Q: What is the target?

A: The Htaa protein of Modestobacter roseus, possibly just one domain of it.

Q: And the site? The binder is a 63-residue miniprotein, and these are the sequences.

Target: MSGTPLSPARPGPVALPALRWGVKASFLRYLARMPDGRCSVTDGADVAADRTFSFSPDGTWHLDPSVGAAVHRFRGDVRFSGHHGLLFVRIADPVLEVRGPGGVLSICGAPVDAGPPRRLPLLTFDLAPPLHPDDPGVCGHGVRARLTSAGAEVFDLVYPEGESLDDLAFPPPPAALRTAIDPPRRGRPTP

Starting binder: MKYIYQVDIINRKTGKKRIDIYWVEIDDPDDPDLDIDVDDDDGNYTIFIYNFDTGKLLGVILR

Structure prediction before any mutation:
Amino acid sequence: MSGTPLSPARPGPVALPALRWGVKASFLRYLARMPDGRCSVTDGADVAADRTFSFSPDGTWHLDPSVGAAVHRFRGDVRFSGHHGLLFVRIADPVLEVRGPGGVLSICGAPVDAGPPRRLPLLTFDLAPPLHPDDPGVCGHGVRARLTSAGAEVFDLVYPEGESLDDLAFPPPPAALRTAIDPPRRGRPTP
Amino acid sequence: MKYIYQVDIINRKTGKKRIDIYWVEIDDPDDPDLDIDVDDDDGNYTIFIYNFDTGKLLGVILR
């Protein structure tokens, strides 16, 4: 292996029901150089024909008042290991949360002590440039993603916070849902 | 030469699937000697082995 997978190869606006993500080519090359590098994909995750990881949809986009965002949940567990157990990265049950033009992909963290697992913000992303009124950047492929502070720790500090990872692909949120959760912050405009 | 294999492990009773990806240095890419680990070796697994890059099915193991 020589640095695959790469960014999603899908052209155009065809949205899949799954979340697709390749992680990062350099990370997979890093694993491939280890004598014990390994990847395991379970629980609703799969490997797509373009060699990216996919996560099954768990429902559709909806407003979640408890988080104040448009939310889309997914299922799946992708694990990377190597370096005699010193490297371990788990990407489990991703959730997309969108508030206006921005979004966060979170994952299910490992339990800490005897408590329940916590959600960890893994990536931030921008849905679209505010291009055009008729299609305000609701494209669900080629979505640029950057590692959060917590995400850097998930990757065992192989990459710093803010590092660009592979683009995301997912079913885009309906425009109505984006508008409903991103009210004007500066009060109501006067006619 | 290092080759990539995809191993699909399917529990016949539960239908649960795990995919393991291996990076292996071998001489014959069509005959990998993979040390495949299943959770419980209880005779309920069907294992498919593919060359990752080509998608070619290389073997099926009933365990």
């Amino acid at each position: 292996m020589s640095g695959t997978p790469l960014s999603p190869a899908r052209p155009g606006p065809v949205a899949l029901p799954a979340l697709r993500w390749g992680v990062k080519a350099s990370f997979l090359r890093y694993l491939a150089r280890m004598p014990d590098g390994r990847c395991s994909v379970t629980d609703g995750a799969d490997v797509a024909a373009d060699r990216t990881f996919s996560f099954s949809p768990d429902g559709t986009w909806h407003l979640d008042p408890s988080v104040g965002a448009a939310v889309h949940r997914f299922r799946g567990d992708v694990r990377f290991s190597g370096h005699h157990g010193l490297l371990f990265v788990r990407i489990a049950d991703p959730v997309l949360e969108v508030r206006g033009p921005g979004g966060v992909l979170s994952i299910c963290g490992a339990p800490v002590d005897a408590g329940p697992p916590r959600r960890l913000p893994l990536l931030t992303f921008d849905l679209a440039p505010p291009l055009h009124p008729d299609d305000p950047g609701v494209c669900g492929h080629g979505v640029r993603a950057r590692l959060t502070s917590a995400g850097a720790e998930v990757f065992d500090l192989v990459y710093p916070e803010g590092e660009s990872l592979d683009d995301l692909a997912f079913p885009p949120p309906p425009a109505a849902l984006r508008t409903a959760i991103d009210p004007p912050r500066r009060g109501r405009p006067t006619p | 030469m290092k080759y990539i294999y995809q191993v699909d492990i399917i529990n016949r009773k539960t239908g649960k699937k795990r995919i393991d990806i291996y990076w292996v240095e071998i001489d014959d890419p069509d005959d990998p000697d993979l040390d495949i680990d299943v959770d419980d070796d209880d005779g309920n697994y069907t294992i498919f082995i593919y060359n990752f890059d080509t998608g070619k099915l290389l073997g099926v193991i009933l365990r």

A: The site runs from a helix at target L31–R33 through the R38–T42 strand to D46–R51. All structures and outcomes here come from a prediction model, so real binding may differ.

Q: Is the interaction likely to be reinforced by K16L/F52Y in the binder?

A: No, likely left as is, so the parent sequence, the best so far, stays. Position 16 has no steady contact either way. Binder F52, in a loop, packs against target V47 and R51; tyrosine keeps only R51, adding a backbone hydrogen bond to it. Salt bridges to target R38 and R51 disappear, as does a like-charge pairing with R38, so gains and losses may cancel.

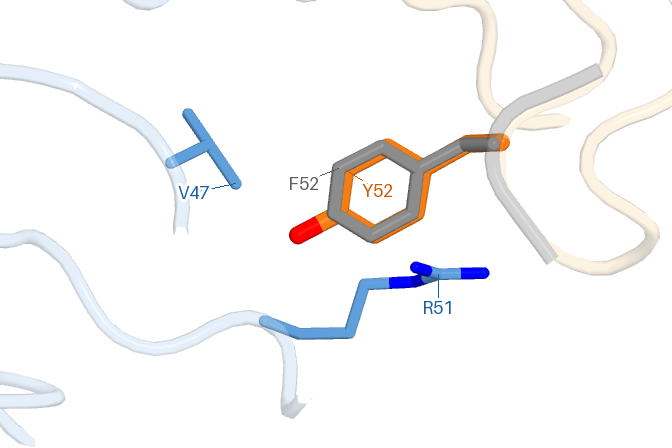
F52Y beside target V47 and R51, with the old side chain gray, the new one orange and target residues blue. Here and below, any dashes link polar atoms that lie close in one sampled model; a bond that most other predictions lack is treated as absent in the text.

Q: Where does K17E/D20R/F52N land relative to the parent sequence?

A: Far below it, with no reliable binding pose predicted. In the parent's second strand, K17 pairs with target D46 and D20 with target R38. Reversing both charges plausibly turns attraction into repulsion, while asparagine removes the ring at 52.

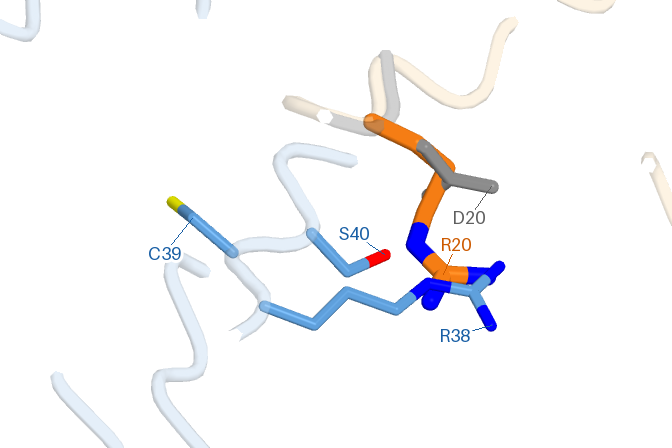
D20R, laid onto the parent's pose, near target R38, C39 and S40.

Q: Does M1P/D41E strengthen or weaken the complex?

A: It is predicted to strengthen it, and becomes the parent sequence. Neither loop position touches the target steadily, before or after, so contacts don't explain the gain.

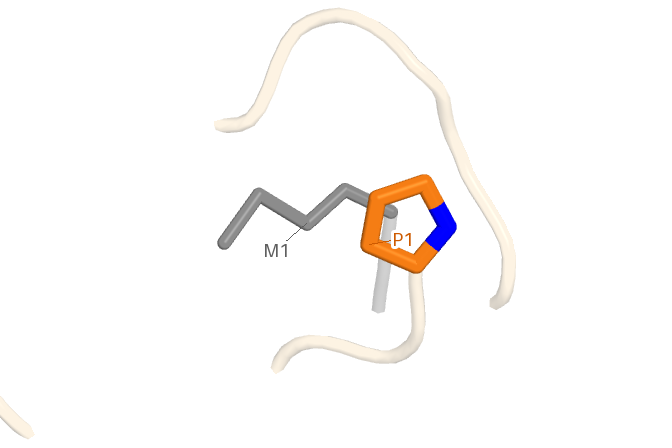
M1P, with no target residue close enough to draw.

Q: What does F52D/D53Q do to affinity?

A: Reduces it, in the model. Binder D52 takes over the salt bridge to target R51 from position 53, where glutamine makes no steady contact. But F52's packing on V47 and R51 is gone, and a relocated charge seemingly cannot replace it.

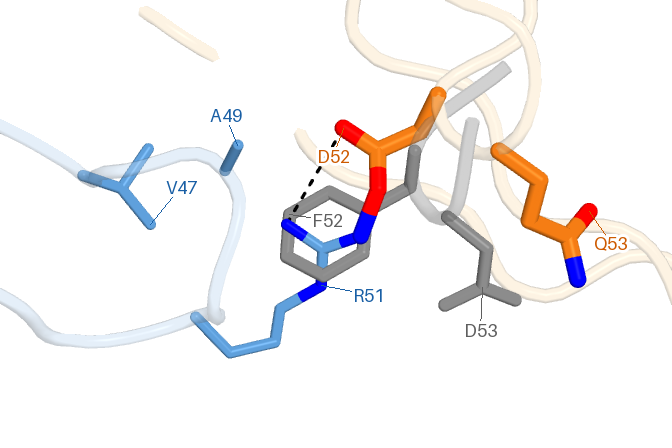
F52D/D53Q near target V47, A49 and R51.

Q: How would you rate Q6R/W23I for binding?

A: Neutral, most likely. Binder W23, on the second strand, lies against target L31, A32 and G37–C39; the smaller isoleucine reaches only A32. On the first strand, Q6 merely grazes target V47, whereas arginine hydrogen-bonds to its backbone and pairs with D46 in place of binder K17. Those bonds may offset the lost packing.

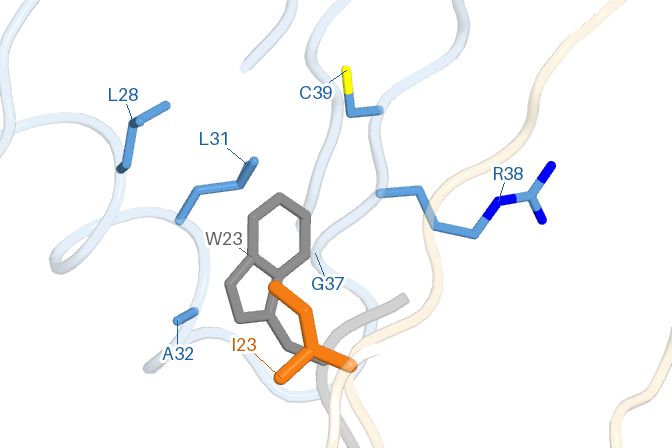
W23I among target L28, L31, A32 and G37–C39.

Q: Is Y22F/F52Y likely to strengthen binding?

A: No, it probably weakens it. Binder position 22 still packs on target R38 without its hydroxyl, while Y52 again loses V47. Since F52Y was part of a neutral step earlier, neither substitution can be blamed alone.

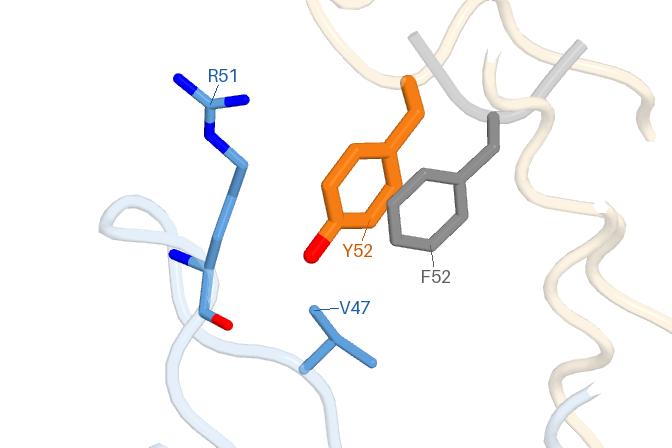
F52Y beside target V47 and R51.

Q: Is the interaction likely to be reinforced by D20W/W23F?

A: No, likely unchanged. Binder position 20 trades a hydrogen bond to target S40 for packing on R38 and S40. F23 keeps most of tryptophan's contacts, losing target C39 but reaching L28, so a smaller ring appears workable in this pairing.

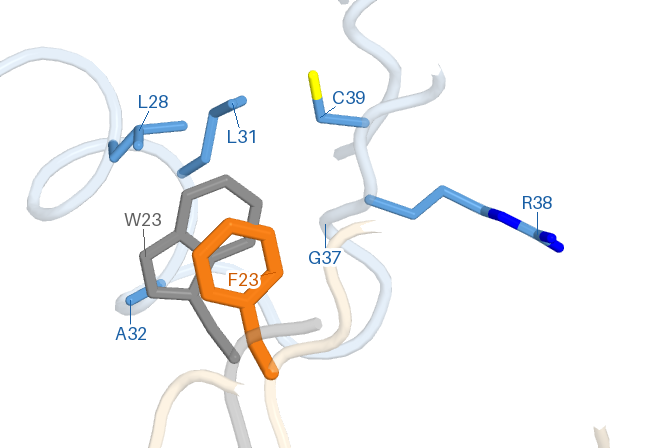
W23F among target L28, L31, A32 and G37–C39.

Q: Where does I26P/V60I land against the parent sequence?

A: Above it in the predictions, so both substitutions carry forward. Neither the loop residue 26 nor the fourth-strand residue 60 makes steady target contact. Elsewhere, binder F52 gains target A49, while K17 and I19 let go of D46. Proline might stiffen the loop, but the contacts leave the cause open.

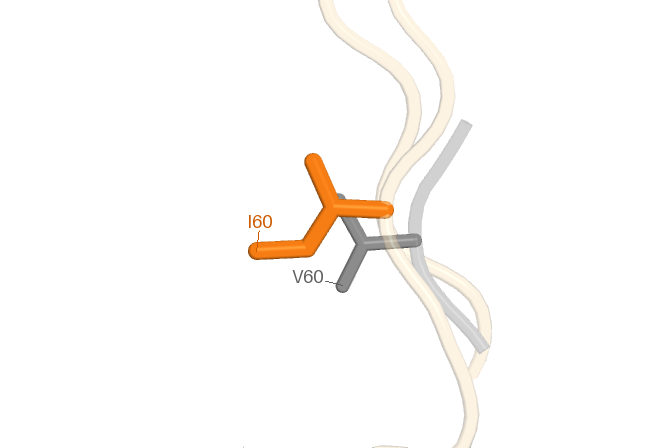
V60I, with no target residue close enough to draw.

Q: Does I19D/I21D/W23Y strengthen or weaken the complex?

A: It is expected to weaken it greatly, and no dependable pose emerges. Binder I19 and I21 pair backbone to backbone with target V41 and C39, and their side chains pack on V47 and C39. Aspartate favors strands poorly and is costly to bury, which probably disrupts this pairing. Tyrosine also replaces W23's broad ring.

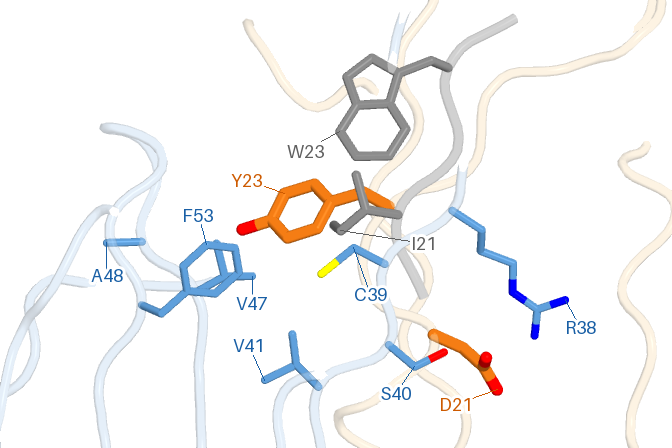
W23Y and I21D, laid onto the parent's pose, near target R38–V41, V47, A48 and F53.

Q: What does D20Y/Y50F do to affinity?

A: Lowers the predicted affinity. Binder Y20 packs on target S40 instead of hydrogen-bonding to it, and third-strand position 50 loses its faint contact with target L6, A9 and R10. The pose shifts, taking binder W23 off L31 and F52 off A49. That may matter more than the hydrogen bond, which D20W also lost in a neutral step.

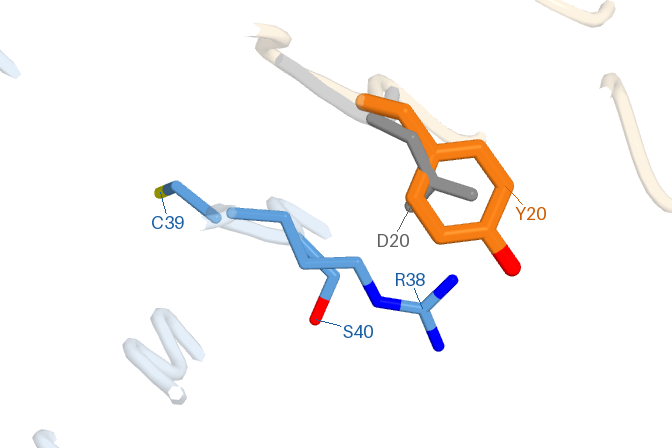
D20Y near target R38, C39 and S40.

Q: How would you rate K2R/D35E for binding?

A: Harmful, most likely. Binder K2, in a loop, hydrogen-bonds to the backbone of target A32 and M34 and packs on A32. Arginine keeps only the A32 bond, perhaps because its broad tip fits less well. Binder position 35 also loses a marginal contact with target R38.

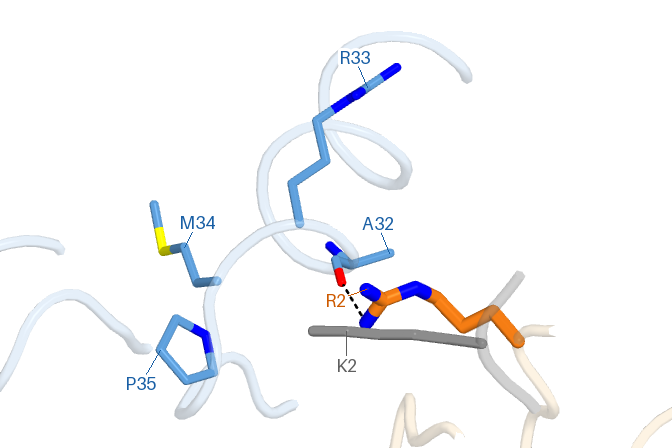
K2R beside target A32, R33, M34 and P35.

Q: Is I4E/D37E/G43A likely to strengthen binding?

A: Yes, likely, and it becomes the parent sequence. On the binder's first strand, I4 hardly reaches target R51, whereas glutamate forms a salt bridge with it. Loop positions 37 and 43 have no steady contacts, so the bridge is the plausible cause, though it isn't isolated.

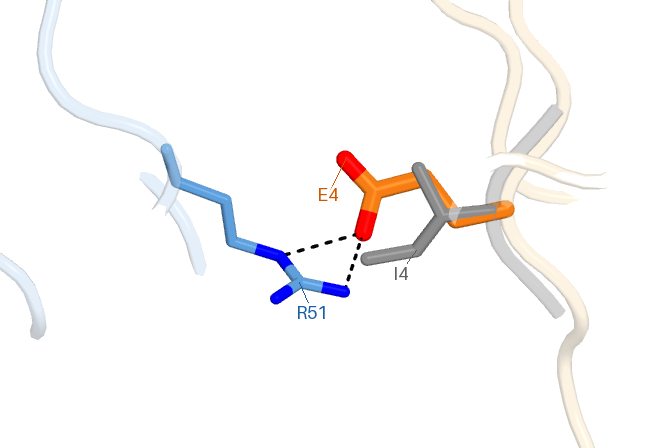
I4E beside target R51.

Q: Is the interaction likely to be reinforced by E4R/R18V?

A: No, likely undermined severely. Binder R4 puts a positive charge beside target R51, replacing the salt bridge, and F52 loses A49. V18 still packs on target T42, as arginine did. Repulsion is the likelier culprit, and a new bridge from binder E37 to target R38 doesn't rescue it.

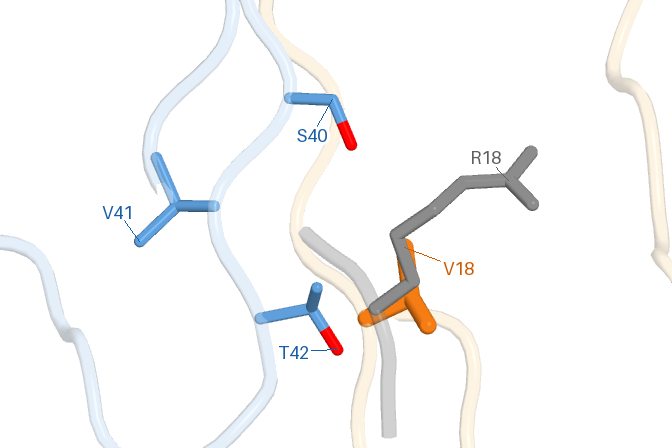
R18V near target S40, V41 and T42.

Q: Where does E4F/W23Y/D53Y land against the parent sequence?

A: Far below it; the model finds no trustworthy pose. Binder E4 and D53 are the acidic partners of target R51, and aromatic rings cannot supply that charge. W23Y may contribute, but it appears only alongside other drastic substitutions.

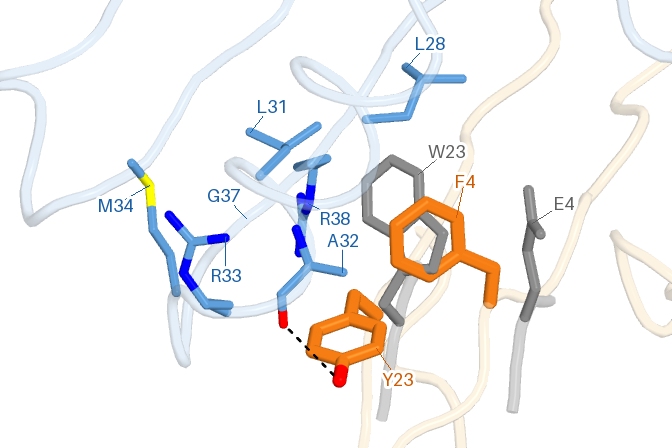
W23Y and E4F, with target L28, L31–M34, G37 and R38.

Q: Does I21M/Y22E strengthen or weaken the complex?

A: It is predicted to weaken it sharply. Binder M21 keeps its backbone bond and packing with target C39 and adds V47. E22 still packs on target R38, and both it and binder D35 form salt bridges there. These contacts don't explain the drop; possibly isoleucine and tyrosine hold the strand's shape better.

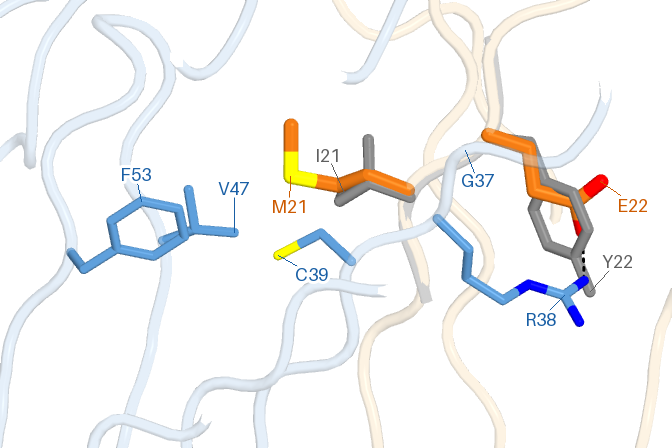
I21M/Y22E near target G37–C39, V47 and F53.

Q: Which design is best overall?

A: The one carrying M1P/I4E/I26P/D37E/D41E/G43A/V60I, predicted to be far better than the start, with a confidently modelled interface.

Its sequence: PKYEYQVDIINRKTGKKRIDIYWVEPDDPDDPDLDIEVDDEDANYTIFIYNFDTGKLLGIILR

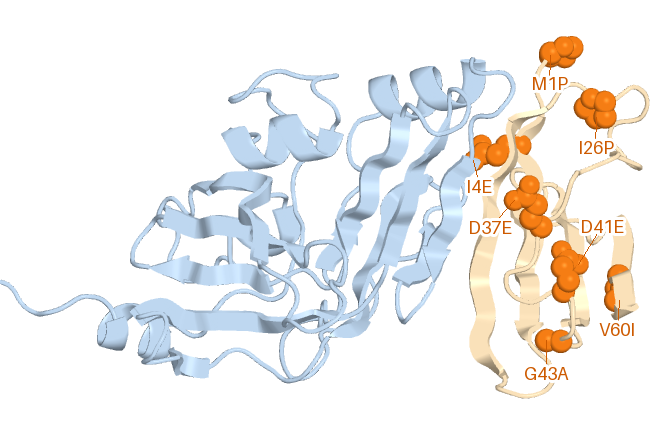
The final complex, with the target pale blue, the binder pale orange and side chains that differ from the start as orange spheres.

Q: So what does this target want from a binder?

A: The predictions favor a strand paired with target C39–V41, with isoleucines at binder positions 19 and 21 and tyrosine at 22 against target R38. At one end, they favor binder K2 reaching the backbone of target A32 and M34, and W23 covering the nearby surface, though smaller hydrophobic residues there are tolerated in some combinations. Around target R51, they favor acids at binder 4 and 53, plus F52, which also covers V47 and A49.

They disfavor, always in combined substitutions, a positive charge facing target R51, loss of its acidic partners, reversed charges at binder 17 and 20, acids at 19, 21 or 22, and small polar residues at 52.